# Replacing residues in a minibinder against Regulator of sigma D

The target is Regulator of sigma D from Permianibacter.

Target sequence: MPMLKNLEDTRDRFGGRLEAIDRWLDSRKDLLVRFLALTKTRENPGALPARADISHFFDSLVDYVSAGHFEIYEELLEKAEHAGSEAMALAKQLFPRFSESTDTVLAFTDRYADATDEFMMAHFDRDLAKLGADLTERFELEDRLISALFADQGEAA

Starting minibinder sequence: MSEREKELVEQIERLKGWIKKAAENVDNFIEKVKAGKASDKDIKDFFEDLDRSLRLIKRFAADIARM

Computed backbone of the complex, before any changes:
């Protein structure tokens, strides 16, 4: 899964610089593992994922995006303010994208919180794939912002 | 405390912090309005951001309740 490999690369380059970011990236790993488990269930036609697995995925998903908005993005914004106008421009460009992605997450969890098996059979696989594409882009943008804000620290040798 | 109680306290403390952060953002926006620096778009964006924050807090609280 490219998202798991990208997570490992981000941790290798920037892990240990801020303890809060490290814990947040650990929660991203948990989220990706749970997402993968749901997509592997999809490979067995005629079987829906267990409701408990869906619930655990939703919990991990909400945990990740909430920690982003309440704990991590503020740290990134503060770093961007000290890094100059180019870093601030990037943050201003990307934070609205993170907000849009969170709206997608909330819509997805709302749609499937009380869904019938019939609705799940008709829609879940397609919507899960769309969510996966959104999450892939979100993680790439988050990593781009982190890389831009910590690049001179990571390039110091 | 038990391991379950330690986990519960930890997650409630996170929730408390997020509620405090949302309140700080409200305070900051009040000051922006008082300074006459809040456009109509700023007001709309603020309430969209607040709605998002409250939905996340509510969902996280429900998750804690199920621990």

All structures and binding changes described here are computational predictions, not experimental observations.

## Candidate 1: R59Y

Upon R59Y, the complex with the target is predicted to form about as readily as before. Arg59, in the binder's second helix, lies against the target's Phe58, Val62 and Thr109 and hydrogen-bonds to Thr109. Tyrosine keeps Val62 and Thr109, trades Phe58 for Leu106 and moves the hydrogen bond to Asp110. Both side chains combine a nonpolar stretch with a polar tip, which may make the exchange even. The starting design remains the incumbent.

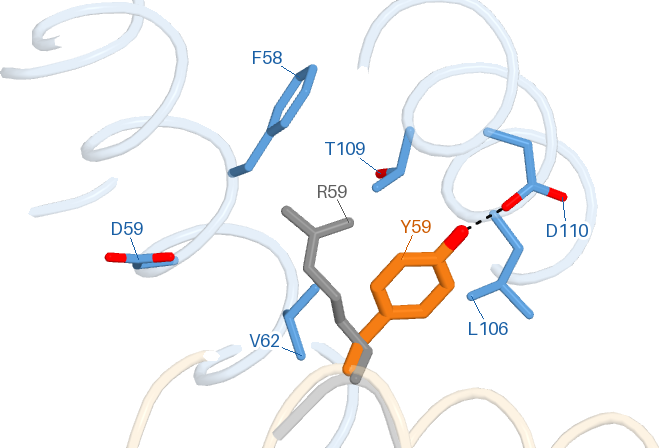
R59Y near the target's Phe58, Val62, Leu106, Thr109 and Asp110, with the old side chain gray, the new one orange and target residues blue. Only one of the repeated predictions is pictured each time, with dashes for its possible hydrogen bonds; some don't hold up in repeat predictions, and the text doesn't count them.

## Candidate 2: R52F

Computed against the incumbent, R52F is strongly negative for binding. Arg52, in the second helix, rests on the target's Ser99 and Thr102 and forms a salt bridge with Asp103. Phenylalanine keeps Thr102 and reaches His69, but gives up Ser99 and the bridge, while binder Leu56 loses touch with Thr102. An uncharged ring seems a poor substitute beside this acidic residue, and Arg52 stays.

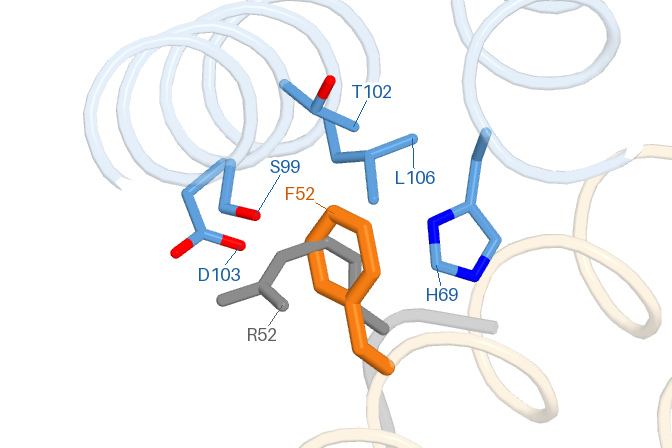
R52F with the target's His69, Ser99, Thr102 and Asp103.

## Candidate 3: L56T

With L56T, the binder may well bind the target far less avidly, according to the prediction. Leu56, also in the second helix, nestles among the target's His69, Phe70, Thr102 and Leu106. Threonine retains only Leu106. Shorter and more polar, it probably leaves this largely nonpolar site underfilled, so leucine is kept.

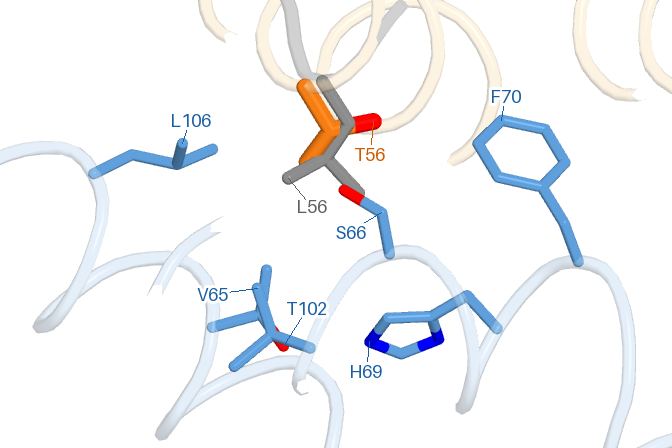
L56T amid the target's His69, Phe70, Thr102 and Leu106.

## Candidate 4: W18I

The predicted effect of W18I on binding is roughly neutral. Trp18, in the binder's first helix, covers the target's Ser66, Phe70 and Glu71 and hydrogen-bonds to Glu71. Isoleucine touches only Phe70. Binder Arg14 also loses its salt bridge to Glu71, while binder Arg59 swaps its hydrogen bond to Thr109 for a bridge to Asp110. Nonpolar contact with Phe70 may be most of what this position requires. The incumbent stands.

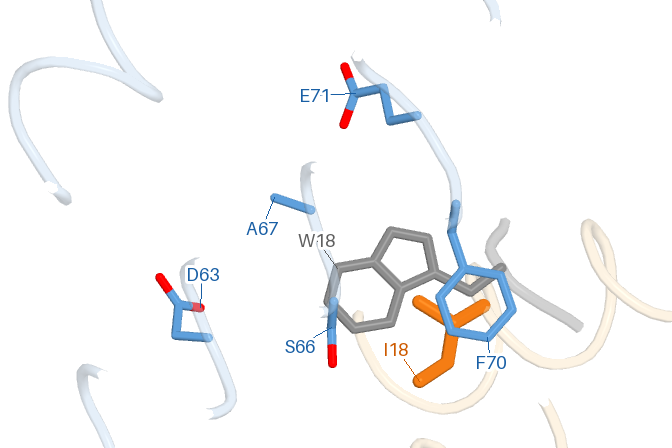
W18I beside the target's Ser66, Phe70 and Glu71.

## Candidate 5: R55M

Upon R55M, the modelled complex forms about as readily as the incumbent's. Arg55, in the second helix, leans on the target's Leu106 and pairs with Asp110. Methionine preserves the Leu106 contact without the charge, suggesting that this salt bridge contributes little. Exposed ion pairs often gain only about as much as they pay to shed water. The replacement is not carried forward.

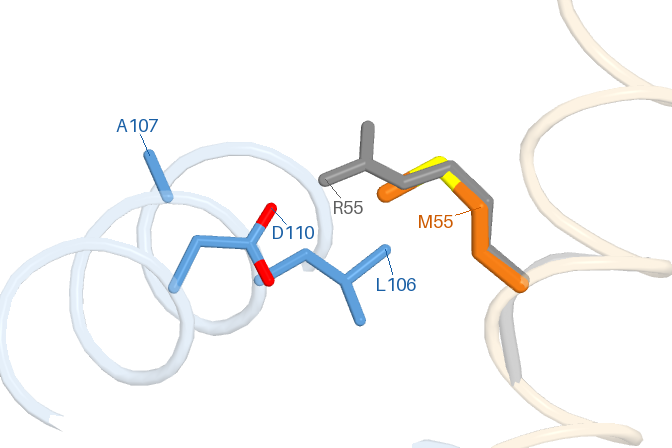
R55M next to the target's Leu106 and Asp110.

## Candidate 6: W18L

Computed against the incumbent, W18L is essentially flat for binding. Like isoleucine, leucine keeps only the target's Phe70 from among tryptophan's partners. The links from binder Arg14 to Glu71 and from binder Arg59 to Thr109 again disappear, this time without a new bridge to Asp110. That strengthens the inference that tryptophan's bulk and hydrogen bond are dispensable, though the incumbent is unchanged.

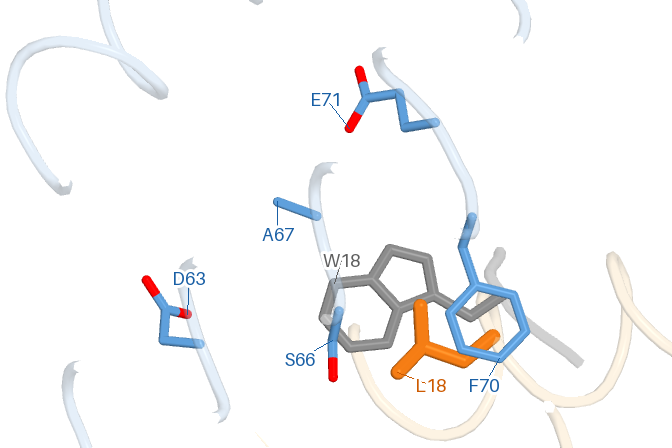
W18L with the target's Ser66, Phe70 and Glu71.

## Candidate 7: R52Y

With R52Y, the binder is expected to bind the target much less avidly. Tyrosine keeps the target's Ser99 and Thr102, adds His69 and hydrogen-bonds to Thr102, but cannot form arginine's salt bridge with Asp103. Binder Arg55 switches from Asp110 to Asp103, and binder Leu56 again loses Thr102. Apparently neither a hydroxyl nor a neighbor's charge makes up for Arg52, which is retained.

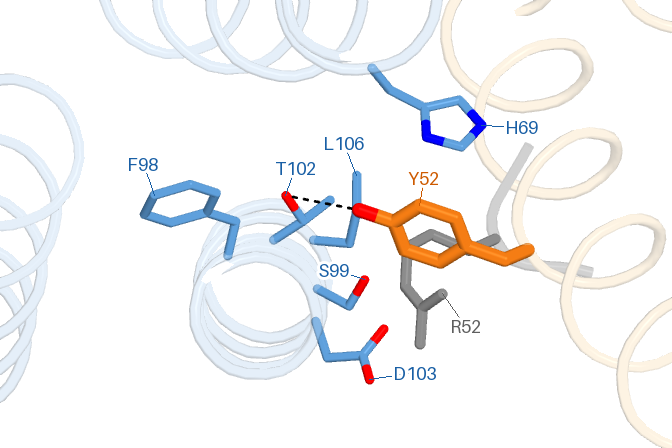
R52Y among the target's His69, Ser99, Thr102 and Asp103.

## Candidate 8: L56N

The predicted effect of L56N on binding is strongly negative. Where leucine fits against the target's His69, Phe70, Thr102 and Leu106, the asparagine variant yields no reliable bound structure, so its contacts cannot be read. Asparagine is roughly leucine's shape, but its amide is costly to bury. Together with threonine, it suggests that the site needs a hydrophobic side chain. Leu56 stays.

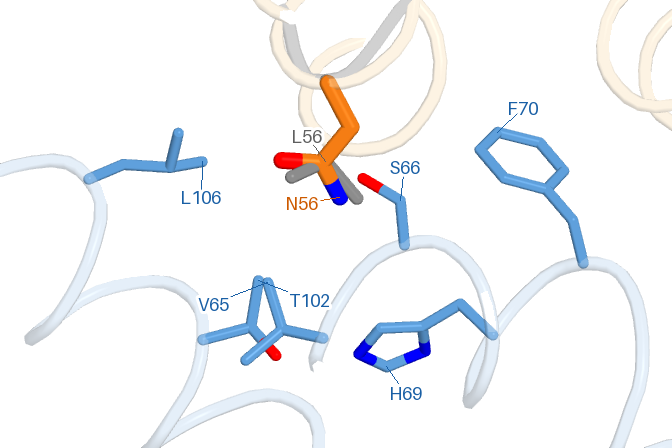
L56N overlaid on the earlier design's pose, with the target's His69, Phe70, Thr102 and Leu106.

## Candidate 9: I12E

Upon I12E, the complex is predicted to form far less readily. Ile12, in the first helix, has no consistent contact with the target, and the glutamate variant cannot be placed on the target with confidence. Interface contacts do not explain this result. One possibility is that isoleucine helps hold the binder's helices together and a charge disturbs that packing. The replacement is dropped.

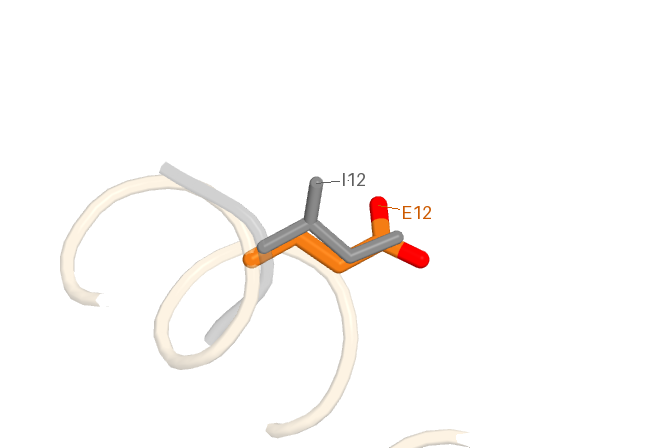
I12E overlaid on the earlier design's pose, with no target residue near enough to draw.

## Candidate 10: S53F

Computed against the incumbent, S53F is negative for binding. Ser53, in the second helix, sits against the target's Phe70. Phenylalanine keeps that contact and adds His69, while binder Arg59 loses its hydrogen bond to Thr109. That bond also vanishes in neutral candidates, so the contacts offer no clear cause. The ring may simply be too bulky here, and serine remains.

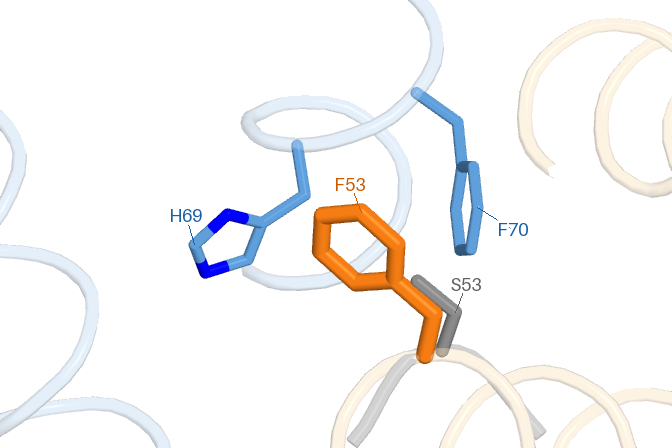
S53F beside the target's His69 and Phe70.

## Candidate 11: R14F

With R14F, the binder is predicted to bind the target much as before. Arg14, in the first helix, makes salt bridges with the target's Asp63 and Glu71, whereas phenylalanine only grazes Glu71. These ion pairs therefore appear to add little, as with Arg55. The incumbent stands.

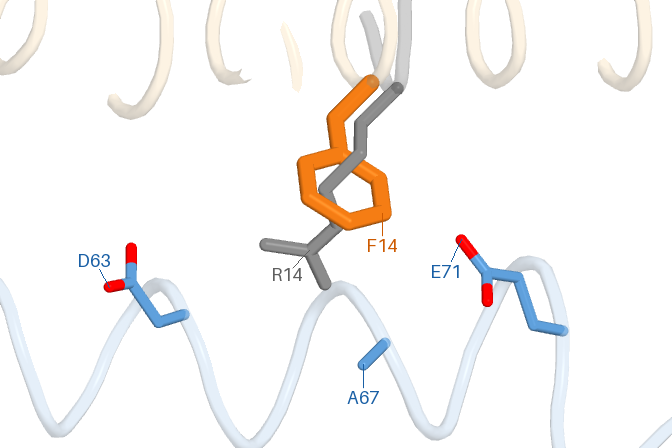
R14F near the target's Asp63, Ala67 and Glu71.

## Candidate 12: R52W

The computed effect of R52W on binding is strongly negative. Tryptophan touches the target's Ser99 and Asp103 and even hydrogen-bonds to Asp103, but loses Thr102 and the salt bridge. Every aromatic replacement at this position fares poorly, which points to a need for arginine's charge, its flexible shape or both. Arg52 is kept.

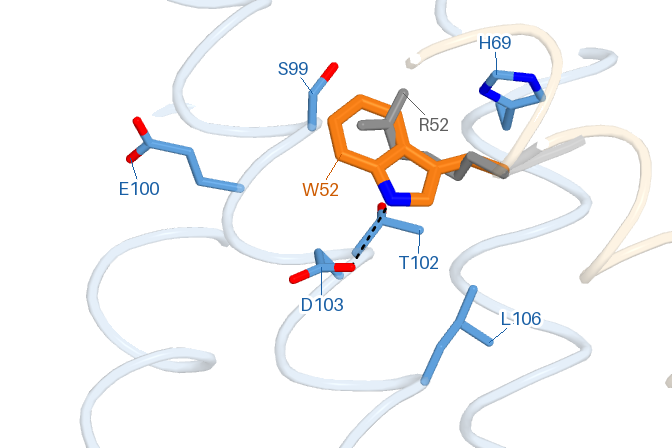
R52W with the target's Ser99, Thr102 and Asp103.

## Candidate 13: D63S

Upon D63S, the complex is predicted to form more readily. The binder's Asp63, late in the second helix, presses against the target's Asp59, putting negative charges side by side. Serine keeps the contact without the charge, and binder Arg59 gains a salt bridge to Asp110. That bridge also appears in candidates that bring no benefit, so relief of repulsion is the likelier explanation. D63S is carried forward in the new incumbent.

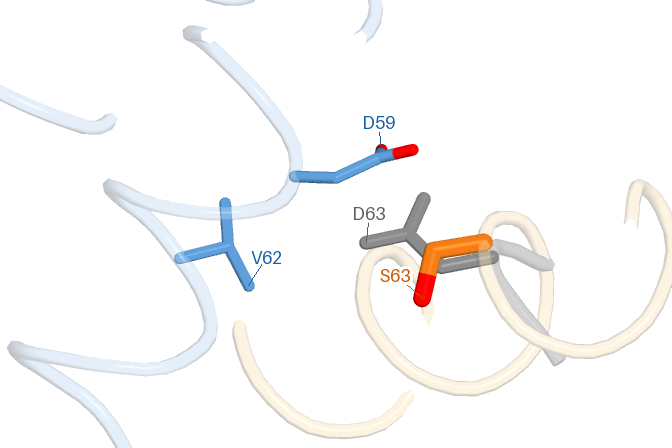
D63S next to the target's Asp59 and Val62.

## Candidate 14: W18F

Computed against the D63S incumbent, W18F is positive for binding. Phenylalanine loses tryptophan's hydrogen bond to the target's Glu71 but, unlike isoleucine and leucine, still spans Ser66, Phe70 and Glu71. Elsewhere, binder Arg52 reaches His69, Ser53 hydrogen-bonds to His69, and Leu56 shifts from Ser66 to Val65. Binder Arg14 loses its bridge to Glu71, and Ser63 packs less closely against Asp59.

The smaller ring may preserve coverage while letting the second helix settle better. The aliphatic replacements were tested without D63S, however, so that comparison is imperfect. W18F joins D63S in the incumbent.

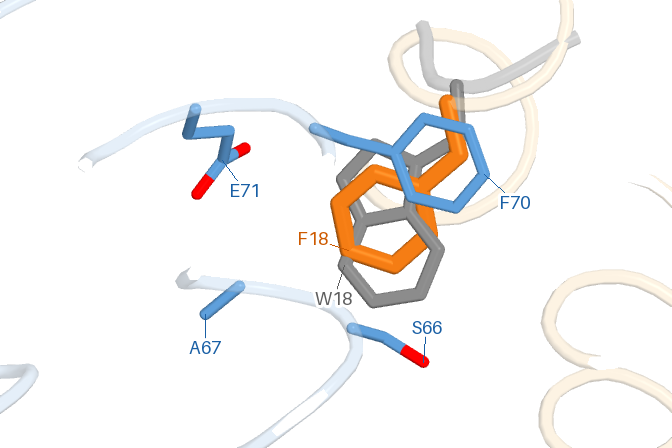
W18F against the target's Ser66, Phe70 and Glu71.

## Candidate 15: R55L

With R55L, the binder is expected to bind the target about as avidly as the incumbent does. Leucine keeps the target's Leu106 and forfeits the salt bridge to Asp110. Binder Leu56 moves back from Val65 to Ser66, and Arg59 loses its packing against Thr109. As with methionine, nonpolar contact with Leu106 seems sufficient but offers no advantage, so Arg55 stays.

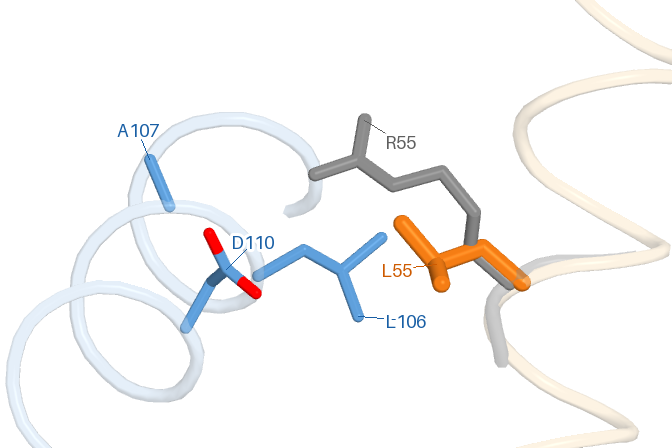
R55L near the target's Leu106 and Asp110.

## Candidate 16: F60Y

The predicted effect of F60Y on binding is negative. Phe60, in the second helix, lies across the target's Val62 and Asp63, and tyrosine keeps only Asp63. Binder Arg14 regains its bridge to Glu71, but Arg52 loses His69, and the hydrogen bonds from Ser53 to His69 and from Ser63 to Asp59 disappear. The added hydroxyl may be hard to accommodate, nudging the helix out of position. Phe60 is retained.

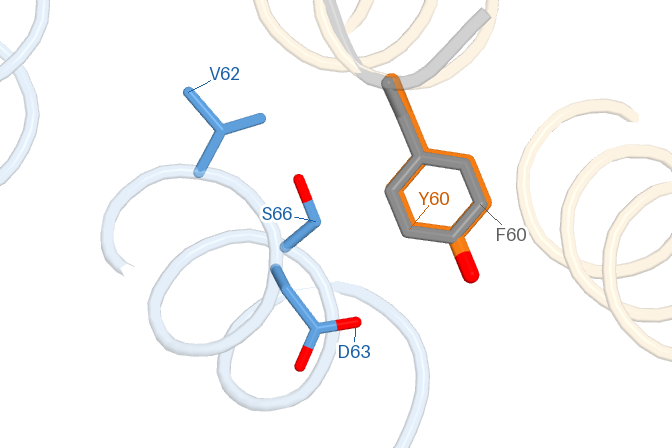
F60Y with the target's Val62, Asp63 and Ser66.

## What this target wants from a binder

The best design overall is candidate 14, carrying W18F/D63S. It is predicted to bind better than the starting design, and its interface is modelled with confidence.

Final sequence: MSEREKELVEQIERLKGFIKKAAENVDNFIEKVKAGKASDKDIKDFFEDLDRSLRLIKRFAASIARM

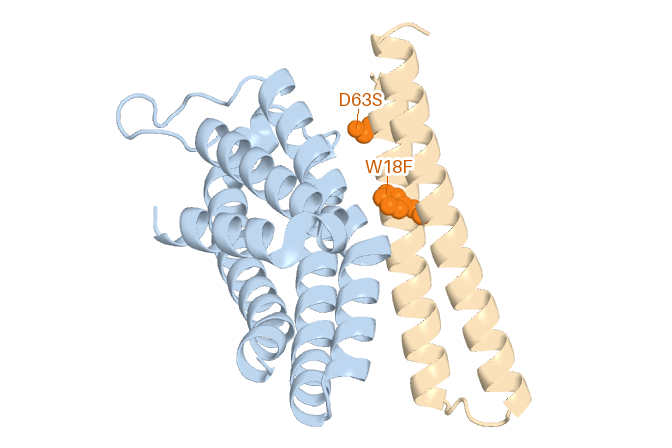
The whole final complex, with the target pale blue, the binder pale orange and the side chains changed by W18F/D63S as orange spheres.

The predictions favor a hydrophobic center on the target's helical face. Binder Leu56 fills the site lined by Val65, His69, Phe70, Thr102 and Leu106, while binder Phe18 covers Ser66, Phe70 and Glu71. Binder Phe60 extends the packing to the target's Val62 and Asp63, and the small Ser53 suits the space beside His69 and Phe70.

Around that center, the predictions favor arginine at binder position 52, paired with the target's Asp103, and uncharged serine at position 63, facing Asp59. Other arginines appear less important: taken singly, binder position 14 tolerates phenylalanine, 55 methionine or leucine, and 59 tyrosine.

The choices to avoid, on these predictions, are aromatic rings at binder position 52, polar side chains at 56, a bulky ring at 53, tyrosine at 60 and a negative charge at 63. Glutamate at position 12 is also disfavored, even though the isoleucine there makes no steady contact with the target.